# Shaping a minibinder against a DUF2188 protein

## The starting interface

The starting design was a helical minibinder of 76 residues, set against the strands and adjoining loops of a DUF2188 domain-containing protein from Variovorax. All structures and binding effects described here were computed, not measured.

Target sequence: MDELVEFPHGGWSFLCSAEQLPSGEFQAVVRYRAPPGDDIRTLKIDPHAGGSRAEALERAKAMAMEWAKKRSQ

Starting binder sequence: QGVSAKEIIEWLLKRLVEYAENEGNLSPEVIKEIKKMRSGKVSEKEKIKFLRKLFKTEPGLPEVVKKEWKLLESLL

Predicted complex (target, then binder):
Amino acid sequence: MDELVEFPHGGWSFLCSAEQLPSGEFQAVVRYRAPPGDDIRTLKIDPHAGGSRAEALERAKAMAMEWAKKRSQ
Amino acid sequence: QGVSAKEIIEWLLKRLVEYAENEGNLSPEVIKEIKKMRSGKVSEKEKIKFLRKLFKTEPGLPEVVKKEWKLLESLL
């Protein structure tokens, strides 16, 4: 499993990652820590084909921010 | 260093469950079938047959899973 990057934003405890596809490209995945306990749940998975690890990680952060923005509206 | 069909099958089944539970695009019956395919009681041939049917009949599956399905098909 690839590293989960802690990304607190908008009052949420996001965990962003770039997960490697079978093809070798990377996919943005956003998870969050769901209290109580230390449950980590999948929130959003980029439906599009991947890219580099760095590109996917930045996309995951962007997706997390967009999700948080929608929830505050 | 290549990816195996087994690895792609397991990745697809895992991701399909995650997409289905997150997006709500698949019927509960289909979600139950995907989870059954992951249960360890299903042969690889059965998993492939299920995936062929799924990718043929279900519209709106994410582009990324369709791409990896095509990679799997190339190995079969």

Binder helices 1 and 4 formed most of the interface. The binder's V3, I8, W11, E68 and L71 gathered around P22 in a target loop. Along helix 1, R15 and E18 made salt bridges with target E19 and R31, respectively, while Y19 hydrogen-bonded to target Q27. From helix 4, V64 lay against target L21, Q27 and the loop around P47, and K67 paired with target E25.

Each candidate was made from the current lead, the best design up to that point, and compared with it.

## The two contact helices and their surroundings

The first candidate, V64L in helix 4, ranked far lower than the starting design. Valine had touched target L21, Q27, P47, H48 and A49, with a backbone hydrogen bond to P47. The leucine variant could not be placed reliably. Leucine branches farther from the backbone, so its shape may have fitted poorly despite its similar hydrophobicity.

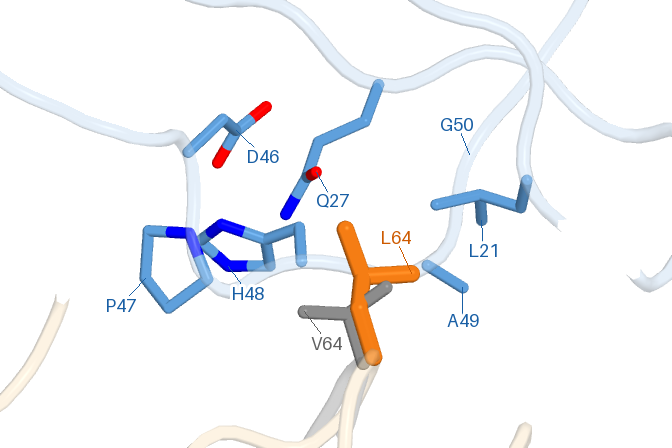
V64L near target L21, Q27 and P47, with the old side chain in gray, the new one in orange and target residues in blue. Only one of the repeated predictions is pictured each time, with dashes for its possible hydrogen bonds; the discussion ignores those that don't recur across predictions.

The helix 1 combination I8V, N22A and E23I left the ranking about unchanged. V8 kept the contact with target P22, and A22 rested against target T42, where asparagine had only grazed T42 through I45. Binder position 23 lost its faint contact with target K44. These mutations were not retained.

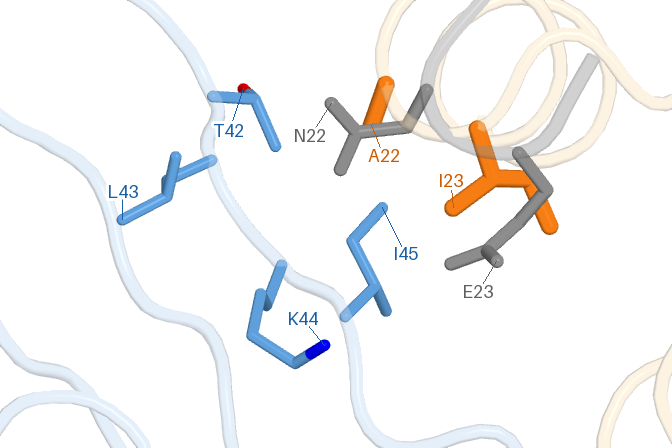
N22A and E23I beside target T42, L43, K44 and I45.

G40S, in a binder loop, made no appreciable difference to predicted binding. Neither glycine nor serine engaged the target there, and the starting design remained the current lead.

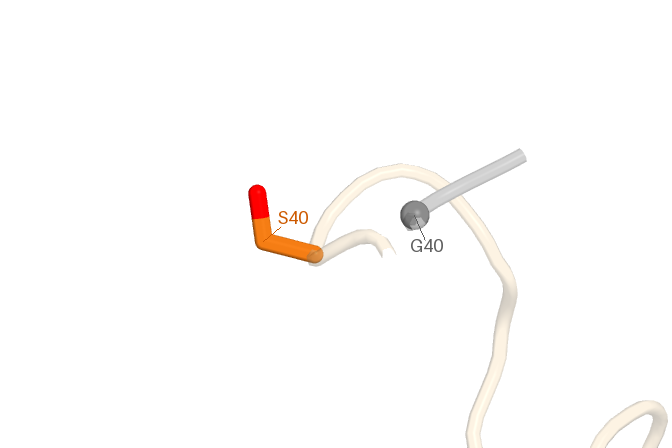
G40S, with no target residue near enough to draw.

Together, I8V, R15K and N22D were predicted to weaken binding greatly. Binder R15 had paired with target E19, hydrogen-bonded to Q27 and leaned on I45, and the variant had no dependable binding mode. Lysine keeps the charge but lacks arginine's reach and broad hydrogen-bonding group. That was a plausible cause, although the smaller V8 beside target P22 and the new acid near target T42 could not be excluded.

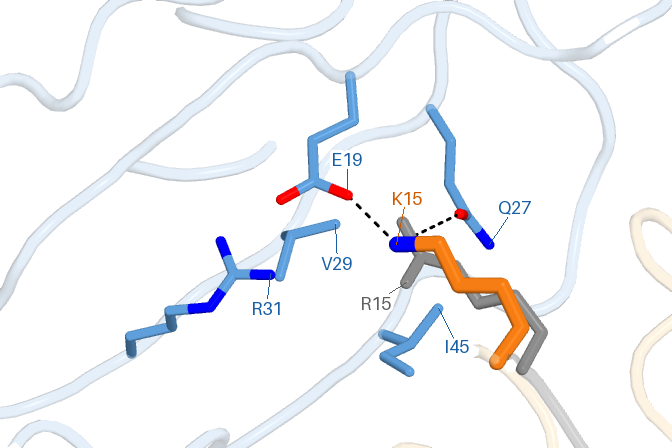
R15K among target E19, Q27, V29, R31 and I45.

N22E alone ranked level with the current lead. The longer side chain settled against target T42, and binder E63 gained packing against target H48. The extra contacts brought no clear predicted benefit, and the mutation was dropped.

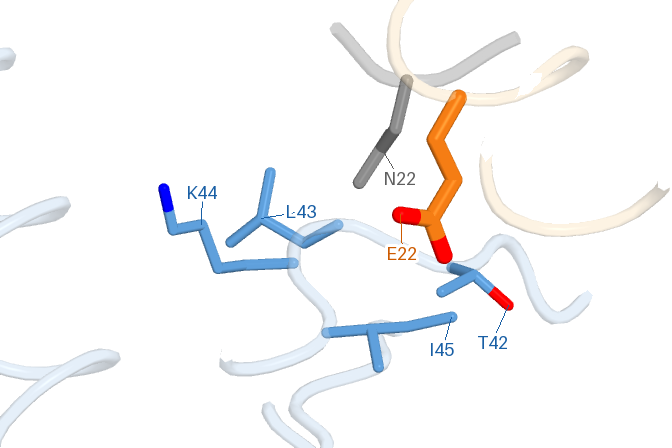
N22E alongside the target strand from T42 to I45.

L71P ranked lower. Leucine had covered target P22 and S23 from helix 4, whereas the proline variant's placement was uncertain. Proline lacks the backbone amide hydrogen used in a helix, so it probably disturbed the helix as well as removing hydrophobic surface.

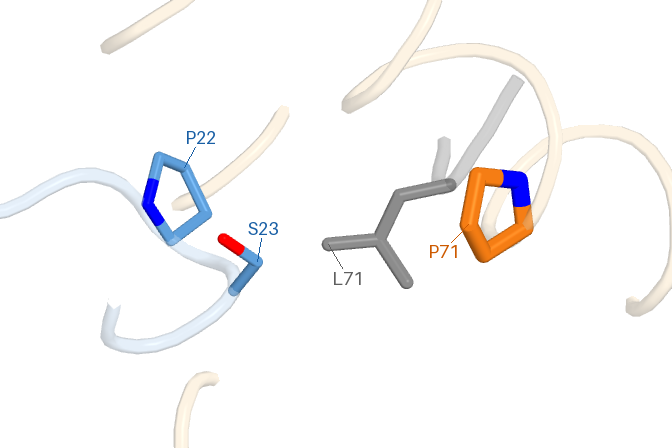
L71P next to target P22 and S23.

## The face over target Q27

R15M was predicted to weaken binding sharply, and no reliable complex emerged. Methionine could in principle supply nonpolar contact with target I45, but could replace neither the salt bridge to E19 nor arginine's hydrogen bond to Q27. The result suggested that the charged head of binder R15 mattered, despite the like charge of target R31 nearby.

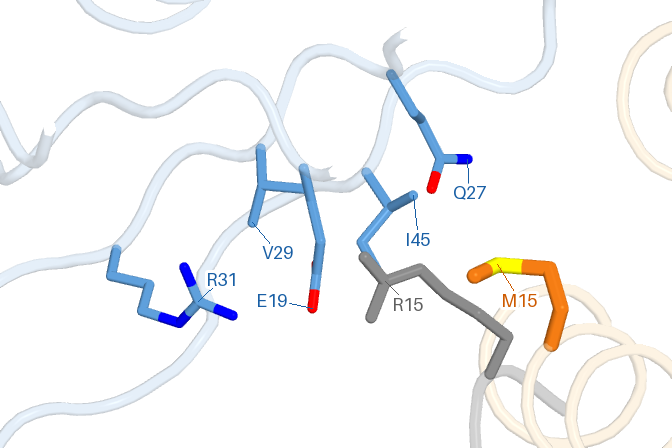
R15M facing target E19, Q27, R31 and I45.

With W11Y in helix 1, the ranking stayed about the same. Tyrosine preserved the packing against target L21 and P22 and added a hydrogen bond to Q27. Aromatic faces often sit well against proline rings, which may explain why either residue served. The current lead kept tryptophan.

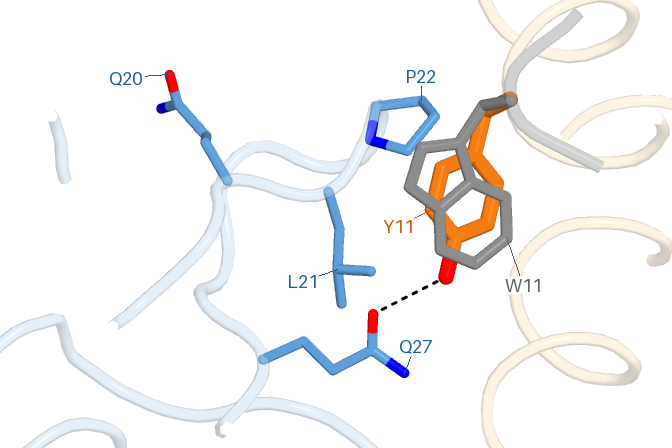
W11Y beside target L21, P22 and Q27.

V64Y was predicted to strengthen binding and became the current lead. Tyrosine lay against target Q27, I45 and P47, giving up valine's contacts with L21, H48 and A49 and the backbone hydrogen bond to P47. Elsewhere, binder K14 gained a salt bridge with target E19, and binder P62 lost contact with target P47. Since leucine had fared badly here, the gain probably reflected the fit of the flat ring, or the accompanying rearrangement, more than size alone.

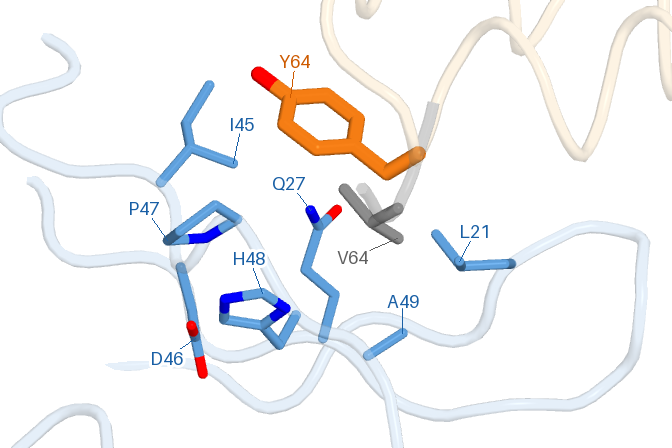
V64Y with target Q27, I45, P47 and their neighbors.

A candidate combining E18D, Y19H and Y64W ranked far below this new lead and had no well-defined position on the target. Aspartate shortened the side chain that reached target R31, while tryptophan enlarged the ring lying over target Q27, I45 and P47. Binder Y19 by then only brushed target I45. Either lost reach or crowding was plausible, but no mutation could be singled out.

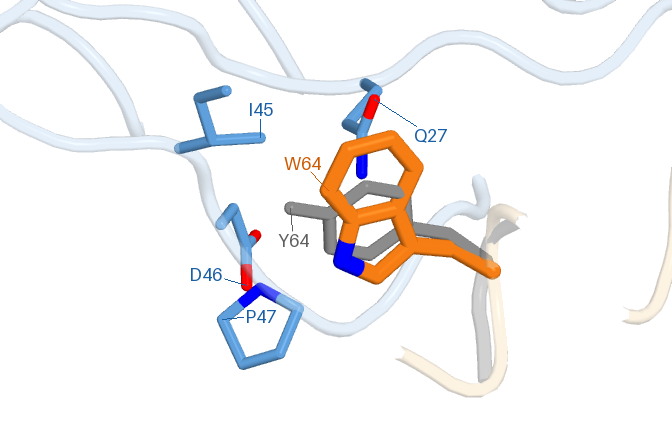
Y64W near target Q27, I45, D46 and P47.

R15W also ranked far lower. In the current lead, arginine still formed its salt bridge with target E19, and the tryptophan variant could not be positioned with confidence. A bulky ring seemed no better a substitute for that charged group than flexible methionine had been.

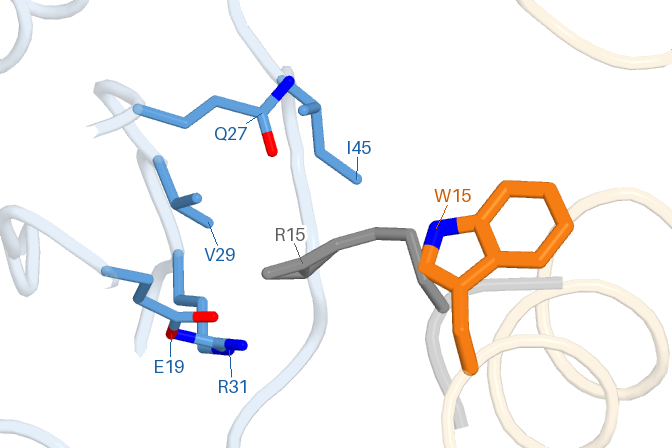
R15W among target E19, Q27, V29, R31 and I45.

E18W was predicted to weaken binding. Glutamate had paired with target R31, though close to the like charge of target E19. Tryptophan instead contacted target T42, K44 and I45 and hydrogen-bonded to the T42 backbone. Binder N22 also lost a hydrogen bond to the backbone of target L43, and binder E68 lost contact with target L21. The new packing apparently did not repay these losses.

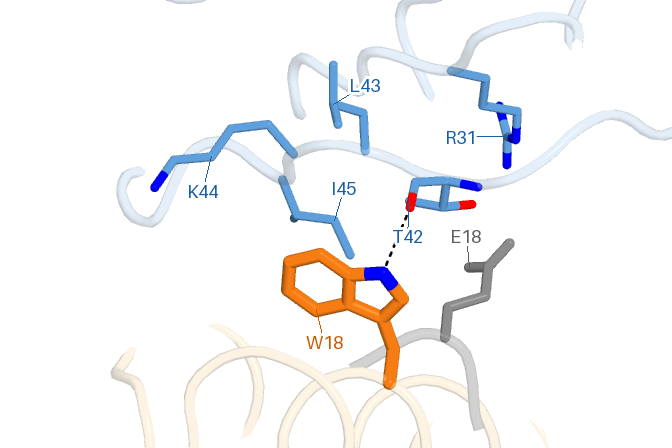
E18W beside target R31, T42, K44 and I45.

The combination V3D, E18P and Y64R ranked far lower, leaving no trustworthy model of the complex. It put a charge where binder V3 had touched target P22, replaced the partner of target R31 with a helix-disrupting proline, and removed the ring over target I45 and P47. Any of these could have contributed.

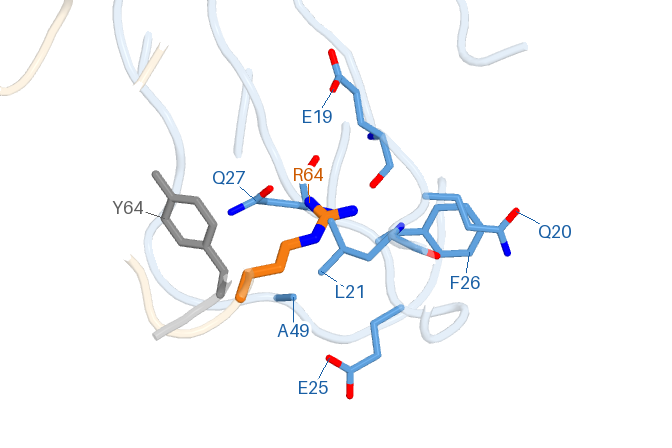
Y64R laid onto the earlier design's pose, near target E19, L21, E25 and Q27.

## Around the target's P22 loop

W11I was predicted to weaken binding greatly. Tryptophan had covered target L21 and P22, and with isoleucine the binding mode became uncertain. Set beside the tolerated tyrosine, this suggested that binder position 11 needed a broad aromatic face, which a branched aliphatic side chain could not provide.

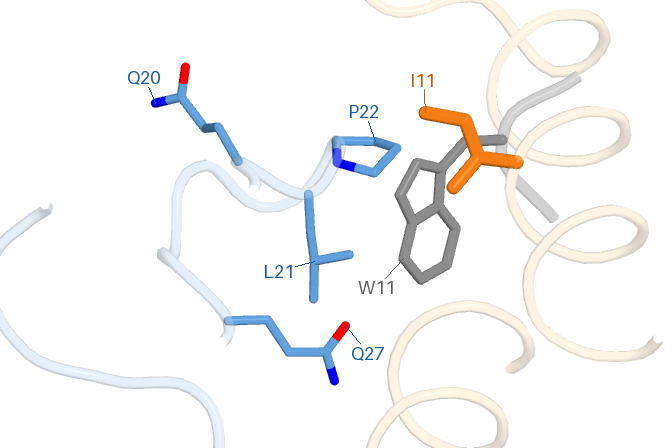
W11I next to target Q20, L21, P22 and Q27.

E68G in helix 4 ranked far below the current lead. Glutamate had lain along target L21, P22 and S23, hydrogen-bonding to both the backbone and side chain of S23. The variant found no convincing placement. Glycine removes those side-chain interactions and tends to loosen helices, and both effects may have mattered.

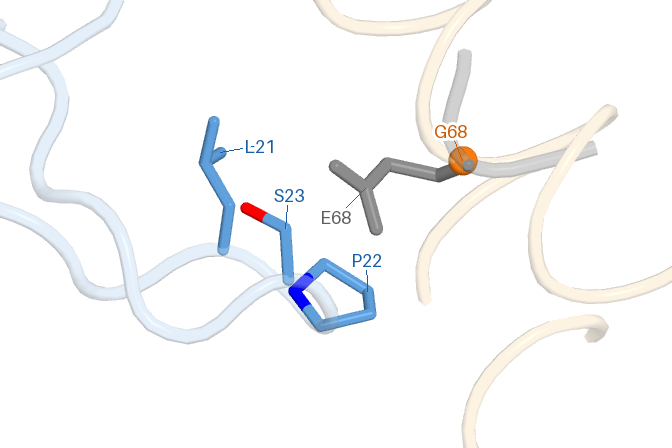
E68G opposite target L21, P22 and S23.

V3P, I8V and L72A together ranked higher, and all three joined V64Y in the current lead. P3, in a binder loop, and V8, in helix 1, touched target P22 as their predecessors had. Binder position 72 made no lasting target contact before or after. Binder K14 lost its salt bridge with target E19 but also its unfavorable proximity to target R31. Proline may have stiffened the loop, yet the contacts did not clearly explain the gain or assign it to one mutation.

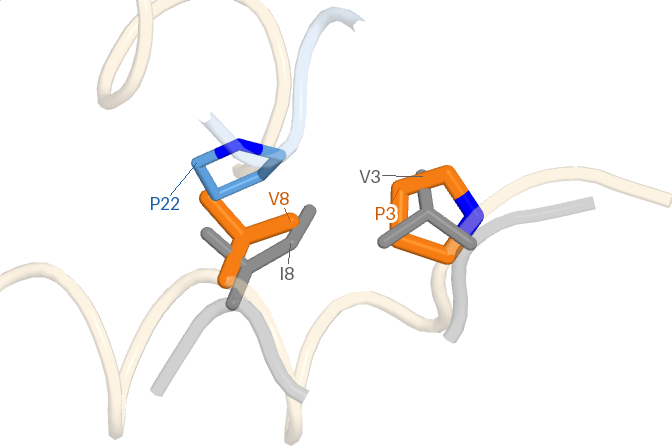
V3P and I8V around target P22.

## The target's T42 strand and the binder's outer surface

N22A, now made alone, was predicted to strengthen binding and was carried forward. Asparagine had only skimmed target T42 and L43, whereas alanine sat against T42. Binder E21 gained a hydrogen bond to that threonine's backbone, and binder E18 traded a hydrogen bond to it for packing, although binder K14 again approached target R31. A small, helix-favoring residue may have let helix 1 settle against the strand. The earlier candidate containing N22A had shown no gain, so the benefit seemed to depend on the surrounding sequence.

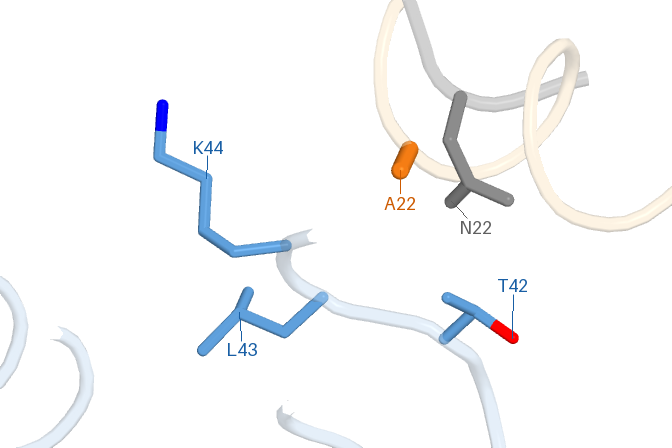
N22A beside target T42, L43 and K44.

S39K in helix 2 ranked about the same as the current lead. Neither side chain had a persistent partner on the target, and the mutation was not kept.

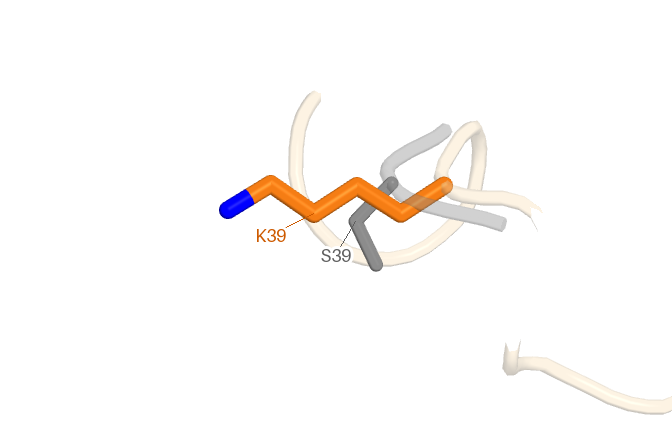
S39K, with no target residue within drawing distance.

Combining K6R and E10R in helix 1 with S39K likewise left predicted binding essentially unchanged. None of these positions held a contact with the target before or after, which probably explained why the added positive charge mattered little. The current lead stood.

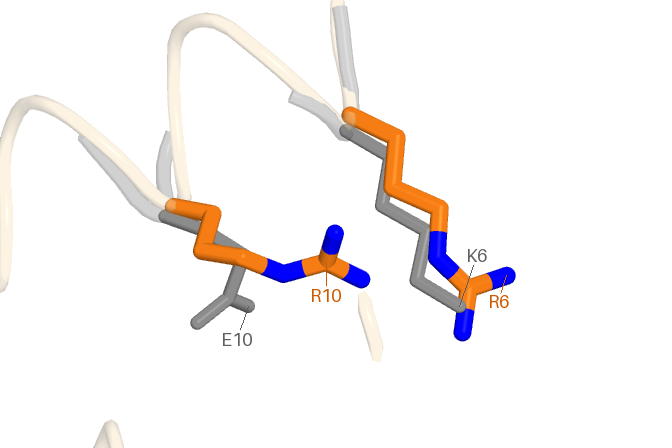
K6R and E10R, with no target residue close enough to show.

## What the target's surface favors

The best design overall carried V3P, I8V, N22A, V64Y and L72A. It ranked far higher than the starting design, and its interface was predicted with confidence.

Final binder sequence: QGPSAKEVIEWLLKRLVEYAEAEGNLSPEVIKEIKKMRSGKVSEKEKIKFLRKLFKTEPGLPEYVKKEWKLAESLL

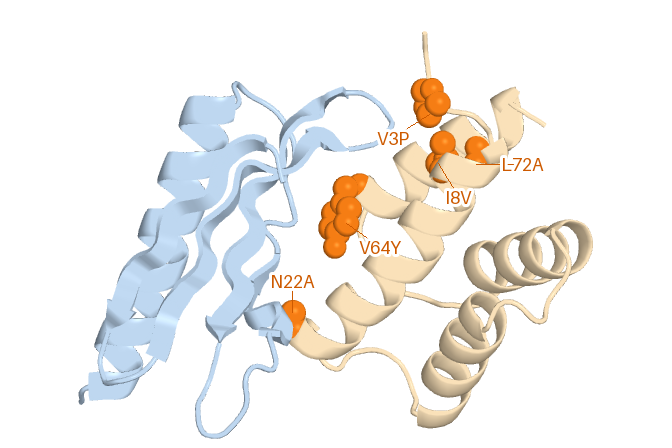
The whole final complex, with the target in pale blue, the binder in pale orange and side chains that differ from the start as orange spheres.

The predictions favored a binder that enclosed the target's P22 loop. This took an aromatic residue at binder position 11, either tryptophan or tyrosine, with nonpolar support from positions 3, 8 and 71 and a glutamate at 68 hydrogen-bonding to target S23. Across the strands, they favored arginine at 15 opposite target E19 and glutamate at 18 opposite target R31. Binder K67 also paired with target E25, though it was never varied. Tyrosine was the preferred residue tried at 64, over target Q27, I45 and P47. In the final background, alanine at 22 suited the approach to target T42, alongside hydrogen bonds from binder E21.

The predictions argued against uncharged replacements for binder R15, tryptophan at 18, isoleucine at 11, leucine at 64, glycine at 68 and proline at 71. The mutations tried at binder positions 6, 10, 39 and 40, which lay outside the interface, were tolerated but offered no predicted gain.